The binder covered a patch of an acylphosphatase from Comamonadaceae that is made largely of loops, bordered by strands and the beginning of a helix. This surface offers exposed backbone, several hydrophobic side chains and a few charges. All structures and outcomes described here were predicted by a model, and none was measured in an experiment.

Target sequence: MADVTYRLVICGLVQGVFYRGSMVSRANALGLRGWVRNRLDGSVEAVVQGEATEVNRMVEWARRGPSNAVVTSVNIFPSEGDFVGFQLREST

Starting antibody Fv: VH: EVQLVQSGAEVKKPGASVKVSCKASGYTFTLGWTHWVRQAPGQGLEWIGGILASAGFSIYRRKFQGRVTMTADTSTSTVYMELSSLRSEDTAVYYCARRAALYLDYWGQGTLVTVSS VL: DVQVTQSPSSLSASVGDRVTITCRSSQSVNDGFGDDSLSWYLHKPGKAPQLLIYEGSKRASGVPDRFSGSGSGTDFTLTISSLQPEDFATYYCMQNYDGDMTFGQGTKVEIK

Folding the sequences together gives this model.
């Protein structure tokens, strides 16, 4: 099965709630590649790449996030790239 | 330059409501998170809550839950904070502030709200 | 709820003095694998608060070098290396973790 790659823009109370750290841990457990970062506007942005079933599981998790997060939207865009591991990127 | 300009001082009686406005200008981002902070006489800074304007999503400090409502008008880049059931303890200077990441980088000039019988 | 406590509540100092203010959070304010969600503000009567330090140690744009922040997790320090006349003000730390934005009670820096 070919890998899929999505870019996610996650809005809500999603910074300062361990969202990025939780996503990194979950991506590693699911064998996914990509990255996650905070945006200056308060959103979280991620790129998630891997087997379609596991990517979909990550997207569904992203709609809830960690327990203290309140996710108001997850915007999903097709994306591309070649990623090694799942990394925390610098905030922009 | 980034500016937050607030509405003028208000004098209110106990039990009334007050609505303070905060107009943002000078930056190209979608109106993001705006927070409200107050300072009562002789007291420190106290966070009230914040609003994510694009989603109309607000978070409030528990102490204010049920008495405060925050709204945004993205067409005018203006955020509003309405505080109801006013008491003398609500006498304070009310500030709006822009959130960048997890900190407050630009602040409005403040709005004095006086609650007196 | 996360509580933050500043020390001291007030201090008297002379121009040129080194001033140290501490901020202790009731729990860690580290947001994942990154930055501490702790910032410092200066507040003078009749003026809006001004951001000095963000993410524990980063100086905001236009803030003089004499201001520095240090610490991590629960214990943070604001240092003014050589106090200037314009630095007499009240200083606040603020944490913004778990959606709970909390200011310390403030530290008033007064002229001796």

Binder residues are marked HC for the heavy chain or LC for the light chain, and unmarked residues belong to the target. Numbering is sequential along each chain and follows no antibody scheme. Each trial was built on and compared with the working design, the best variant up to that point.

Trial 1 made two replacements in CDR-H3, HC p.Arg99Gly/p.Ala100Lys. The arginine had grazed Leu40 and Gly42, while the alanine had rested against Leu40. The variant was predicted to bind far worse, and it could not be placed reliably on the target. Glycine may have loosened the loop, or lysine may have crowded Leu40, but the two effects could not be separated.

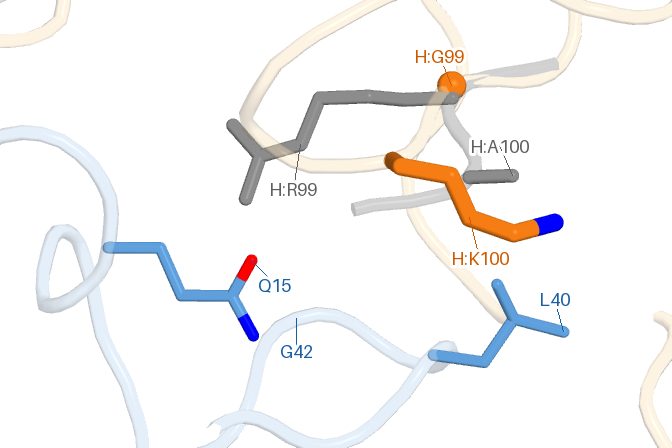
HC p.Arg99Gly/p.Ala100Lys overlaid on the earlier pose near Gln15, Leu40 and Gly42, with old side chains gray, new ones orange and target residues blue. Here and below, any dashes link polar atoms that lie close in one sampled model; the discussion ignores those that don't recur across predictions.

Trial 2 introduced HC p.Leu52Tyr in CDR-H2, where leucine had only brushed Gly12. Predicted binding was reduced. The variant's position was uncertain, though one possibility is that a rigid ring needed more room than the nearby target backbone allowed.

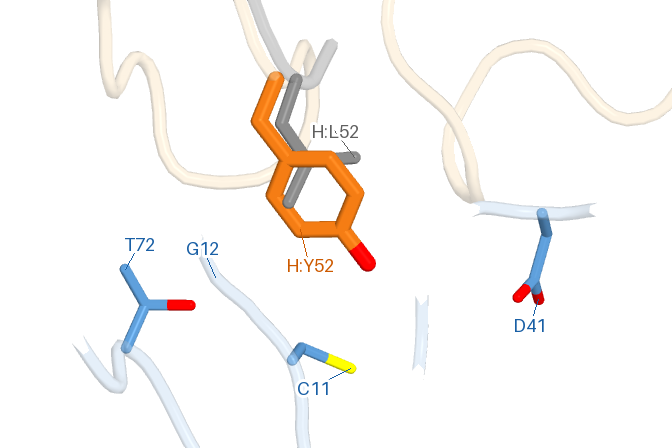
HC p.Leu52Tyr with Cys11, Gly12, Asp41 and Thr72.

In trial 3, HC p.Leu102Ala shortened a CDR-H3 side chain that had lain against Gln15 and Gly16. This was expected to reduce affinity sharply, and no dependable pose emerged. Glycine leaves its backbone open to close approach, and leucine probably covered a stretch that alanine could not reach.

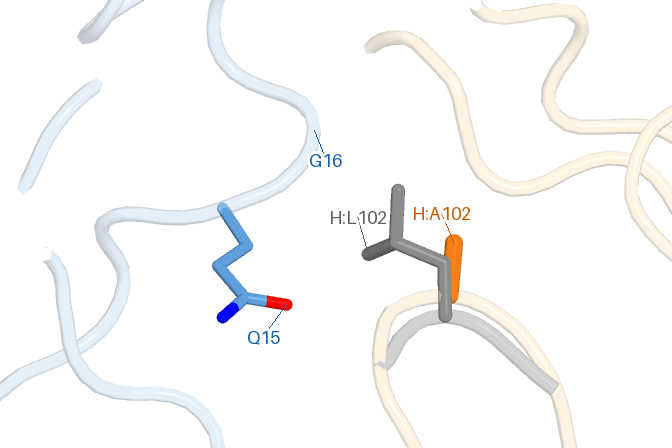
HC p.Leu102Ala overlaid on the earlier pose beside Gln15 and Gly16.

Trial 4 combined LC p.Phe33Tyr/p.Gly99Leu. The CDR-L1 phenylalanine had contacted Gly21, Val24 and Leu88, and the CDR-L3 glycine had lightly touched Leu13, Gly16 and Val17. The pair was expected to hurt binding. Its contacts could not be assigned, so either the added hydroxyl or the bulk introduced at the glycine could have been responsible.

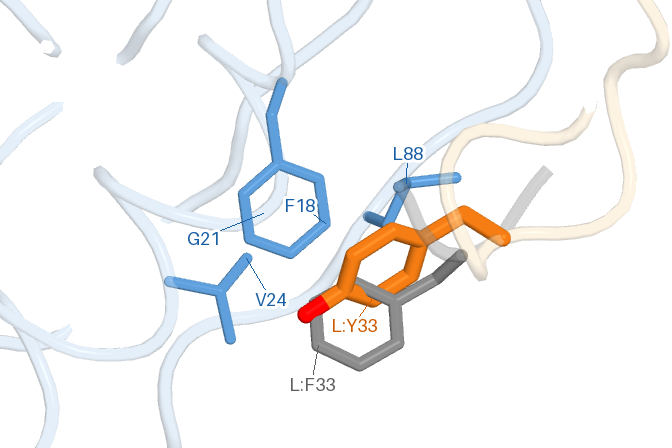
LC p.Phe33Tyr with Phe18, Gly21, Val24 and Leu88.

Trial 5 tested HC p.Leu52Phe/p.Ala101Val. The leucine had skimmed Gly12, and the CDR-H3 alanine had formed a backbone-to-backbone hydrogen bond with Leu40. Predicted binding was greatly reduced, with no trustworthy pose. A second loss with a ring at HC position 52 was consistent with limited space there, although valine, which branches close to the backbone, might also have strained CDR-H3.

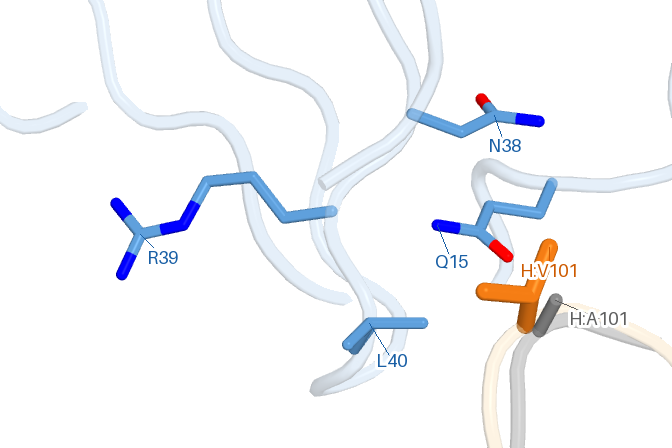
HC p.Ala101Val with Gln15, Asn38, Arg39 and Leu40.

The replacement in trial 6 was HC p.Trp33His, at a CDR-H1 residue in light contact with Gly12, Leu13, Asp41 and Gly42. It was predicted to bind much worse, and its placement was unresolved. Tryptophan's broad ring may have spanned two target loops or supported the binder's own, roles that the smaller, more polar histidine would fill poorly.

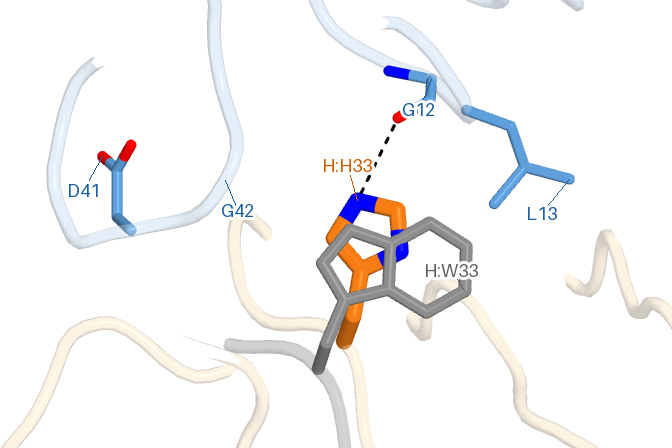
HC p.Trp33His with Gly12, Leu13, Asp41 and Gly42.

Trial 7 paired HC p.Leu102Thr/LC p.Phe33Tyr, changing the leucine on Gln15 and Gly16 and the ring on Gly21, Val24 and Leu88. Together they were expected to hurt badly. No reliable contacts were available, but trial 3 suggested that losing the leucine's nonpolar reach could have been enough. The tyrosine's share remained unknown.

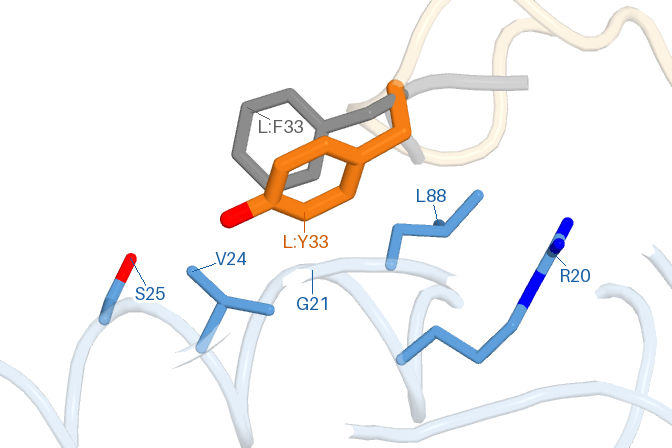
LC p.Phe33Tyr with Arg20, Gly21, Val24, Ser25 and Leu88.

Trial 8 exchanged two aromatics for small polar residues, HC p.Trp33Thr/LC p.Tyr97Ser. The tryptophan had grazed the loops bearing Gly12 and Asp41, and the CDR-L3 tyrosine had just reached Gly16. Predicted binding was strongly reduced, and the variant had no well-defined position. The result echoed trial 6 in pointing to the tryptophan, though loss of the tyrosine may have contributed.

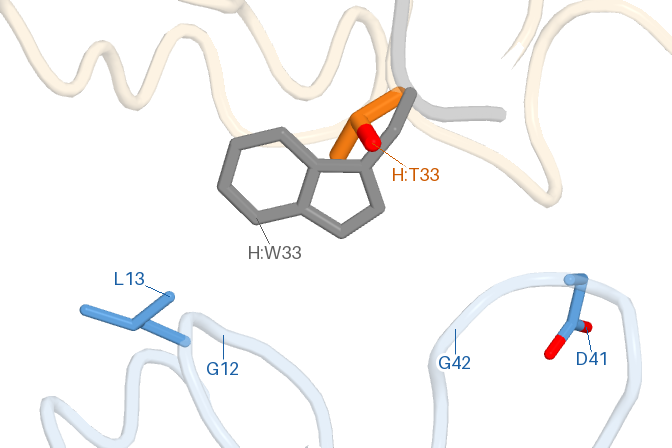
HC p.Trp33Thr overlaid on the earlier pose among Gly12, Leu13, Asp41 and Gly42.

Trial 9, still built on the starting sequence, placed HC p.Leu31Lys in CDR-H1, where leucine had made no consistent target contact. The variant was predicted to bind better and became the working design. Lysine came lightly against Asp41. Attraction between their opposite charges was a plausible reason, although no salt bridge was seen.

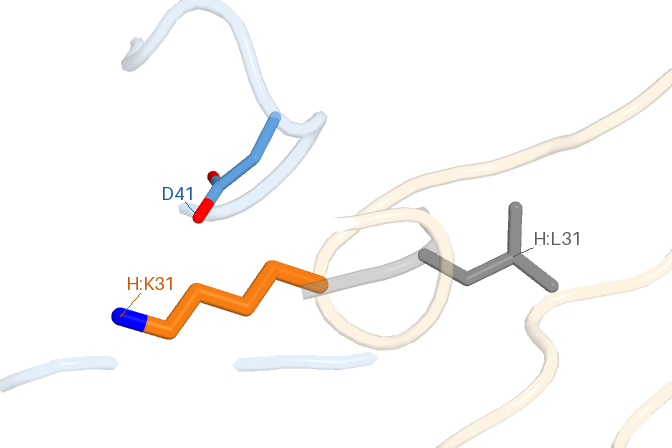
HC p.Leu31Lys near Asp41, with the old binder overlaid on the new pose.

Trial 10 made LC p.Glu55His in CDR-L2, at another residue with no stable hold on the target. It was expected to reduce affinity severely and was set aside. The pose was uncertain, and the contacts did not explain the loss.

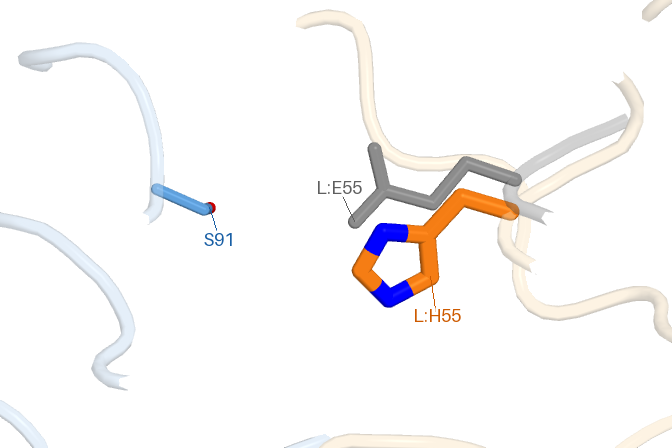
LC p.Glu55His with Ser91.

Trial 11 joined HC p.Gly32Phe/LC p.Tyr97Phe. In the working design, the CDR-H1 glycine had brushed Asp41, and the tyrosine had leaned on Gly16 and Phe18. Predicted binding was improved, and both replacements were kept. HC Phe32 packed against Leu40 and Asp41, while LC Phe97 retained the tyrosine's partners. HC Trp33 also settled onto Gly12 and Leu13 and hydrogen-bonded to the Gly12 backbone. The added ring may have filled a gap and steadied its neighbour, but neither replacement was tested alone.

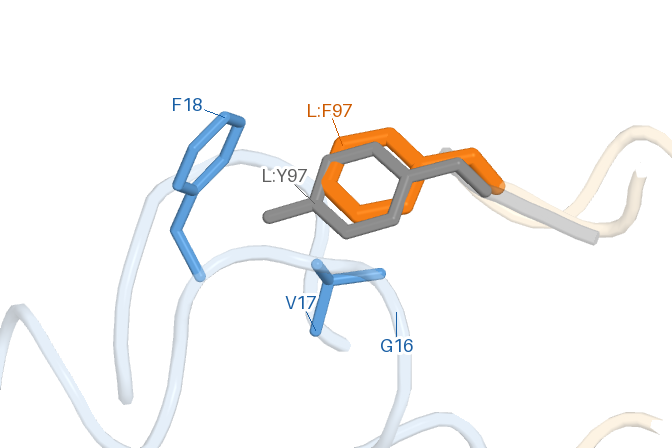
LC p.Tyr97Phe with Gly16, Val17 and Phe18.

In trial 12, HC p.Leu102Asn put an amide in place of the leucine covering Gln15 and Gly16. This variant was predicted to bind far worse and was dropped. It had no convincing pose. Because asparagine is close to leucine in shape, and alanine had also fared poorly, the site appeared to need both bulk and nonpolar character.

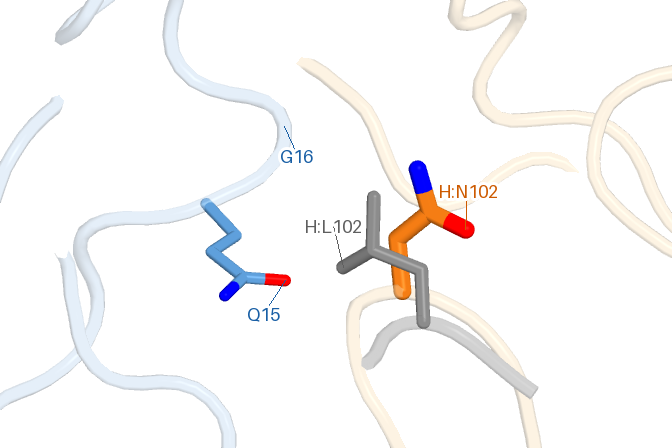
HC p.Leu102Asn with Gln15 and Gly16.

Trial 13 added a hydroxyl through HC p.Ala101Ser, at the residue whose backbone bonded to Leu40. Predicted binding was essentially unchanged, so the working design kept alanine. Serine preserved the backbone bond and added a hydrogen bond to Gln15. Polar groups must give up water to pair with each other, and the new bond perhaps only repaid that cost.

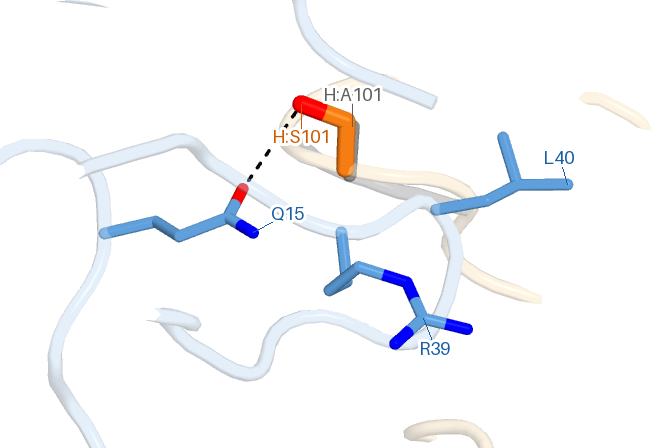
HC p.Ala101Ser with Gln15, Arg39 and Leu40.

Trial 14 changed the same backbone partner of Leu40 with HC p.Ala101Leu. The replacement was expected to enhance affinity and was carried forward. Leucine kept the hydrogen bond and lay against Asn38, Leu40 and Ser91, while LC Phe33 gained contact with Arg20. The longer side chain probably buried surface beyond the reach of alanine or serine. Unlike the valine in trial 5, it also branched farther from the backbone, though that trial's second replacement clouded the comparison.

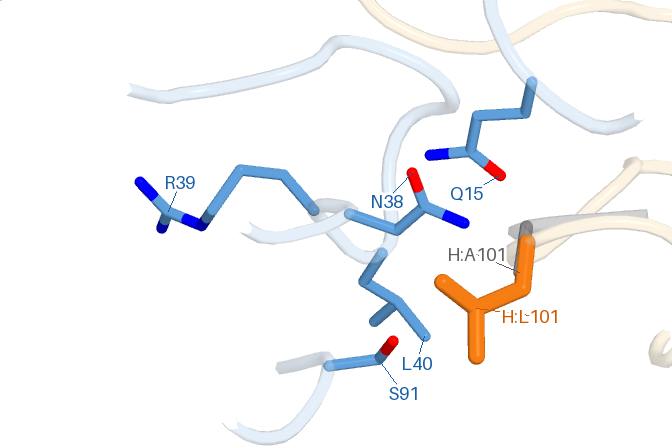
HC p.Ala101Leu with Gln15, Asn38, Arg39, Leu40 and Ser91.

Trial 15 applied HC p.Leu101Phe/LC p.Phe33Tyr. The leucine had touched Asn38, Leu40 and Ser91, and the phenylalanine had touched Arg20, Gly21 and Leu88. The pair was expected to help, and both entered the working design. HC Phe101 retained the leucine's contacts and backbone bond while extending to Arg39 and Thr92. LC Tyr33 stayed on Gly21 and Leu88 but no longer packed against Arg20. Wider coverage by HC Phe101 was a plausible explanation, but the tyrosine, also present in two losing pairs, was never tested alone.

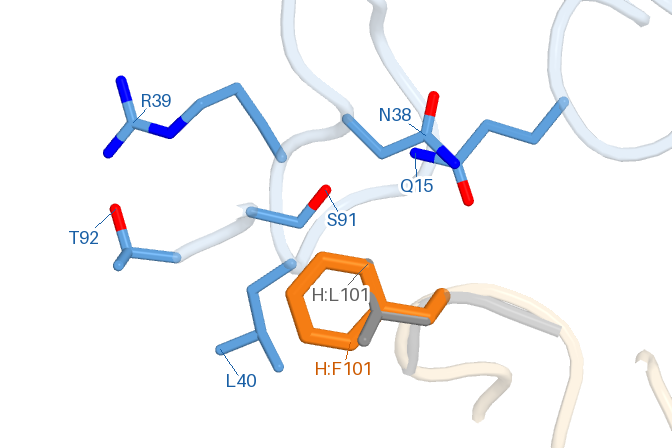
HC p.Leu101Phe with Gln15, Asn38, Arg39, Leu40, Ser91 and Thr92.

The trial 15 variant was the best overall and was predicted to bind far better than the start. It differed from that sequence by HC p.Leu31Lys/p.Gly32Phe/p.Ala101Phe and LC p.Phe33Tyr/p.Tyr97Phe.

Final sequence: VH: EVQLVQSGAEVKKPGASVKVSCKASGYTFTKFWTHWVRQAPGQGLEWIGGILASAGFSIYRRKFQGRVTMTADTSTSTVYMELSSLRSEDTAVYYCARRAFLYLDYWGQGTLVTVSS VL: DVQVTQSPSSLSASVGDRVTITCRSSQSVNDGYGDDSLSWYLHKPGKAPQLLIYEGSKRASGVPDRFSGSGSGTDFTLTISSLQPEDFATYYCMQNFDGDMTFGQGTKVEIK

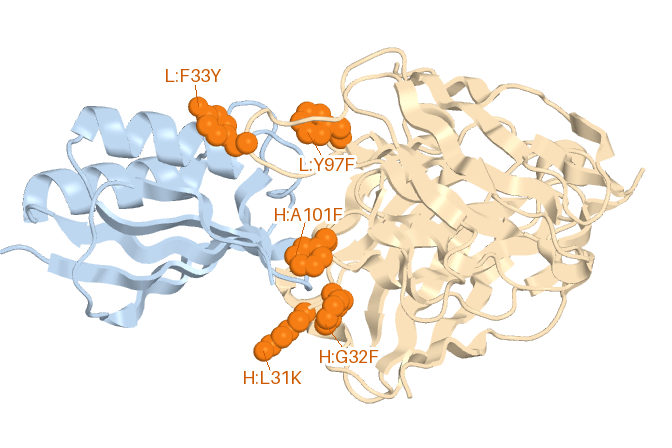
The whole final complex, with the target pale blue, the binder pale orange and side chains that differ from the start shown as orange spheres.

Against this target, the predictions favored large nonpolar side chains laid over its loops. Around Leu40, that meant leucine or phenylalanine at HC position 101 with its backbone hydrogen bond intact, accompanied in the best design by HC Phe32 and the small HC Ala100. Lysine suited HC position 31 near Asp41. Along the loop from Gly12 to Phe18, the favored design placed HC Trp33, HC Leu102 and an aromatic ring at LC position 97, with another ring at LC position 33 over Gly21 and Leu88.

Other modelled contacts came from residues that were never varied. LC Asp31 and LC Asp35 formed salt bridges with Arg20, LC Asp98 hydrogen-bonded to Gly16 and Asn68, and HC Ala55 and HC Phe57 together covered Val70 and Thr72.

The predictions argued against smaller or polar residues at HC positions 33 and 102, rings at HC position 52, and histidine in place of LC Glu55. HC p.Arg99Gly/p.Ala100Lys, HC p.Ala101Val, LC p.Tyr97Ser and LC p.Gly99Leu also looked best avoided, although each was seen only in a pair. Several large losses arose at residues with little or no target contact, so sparse contact did not mean that a position was free to change.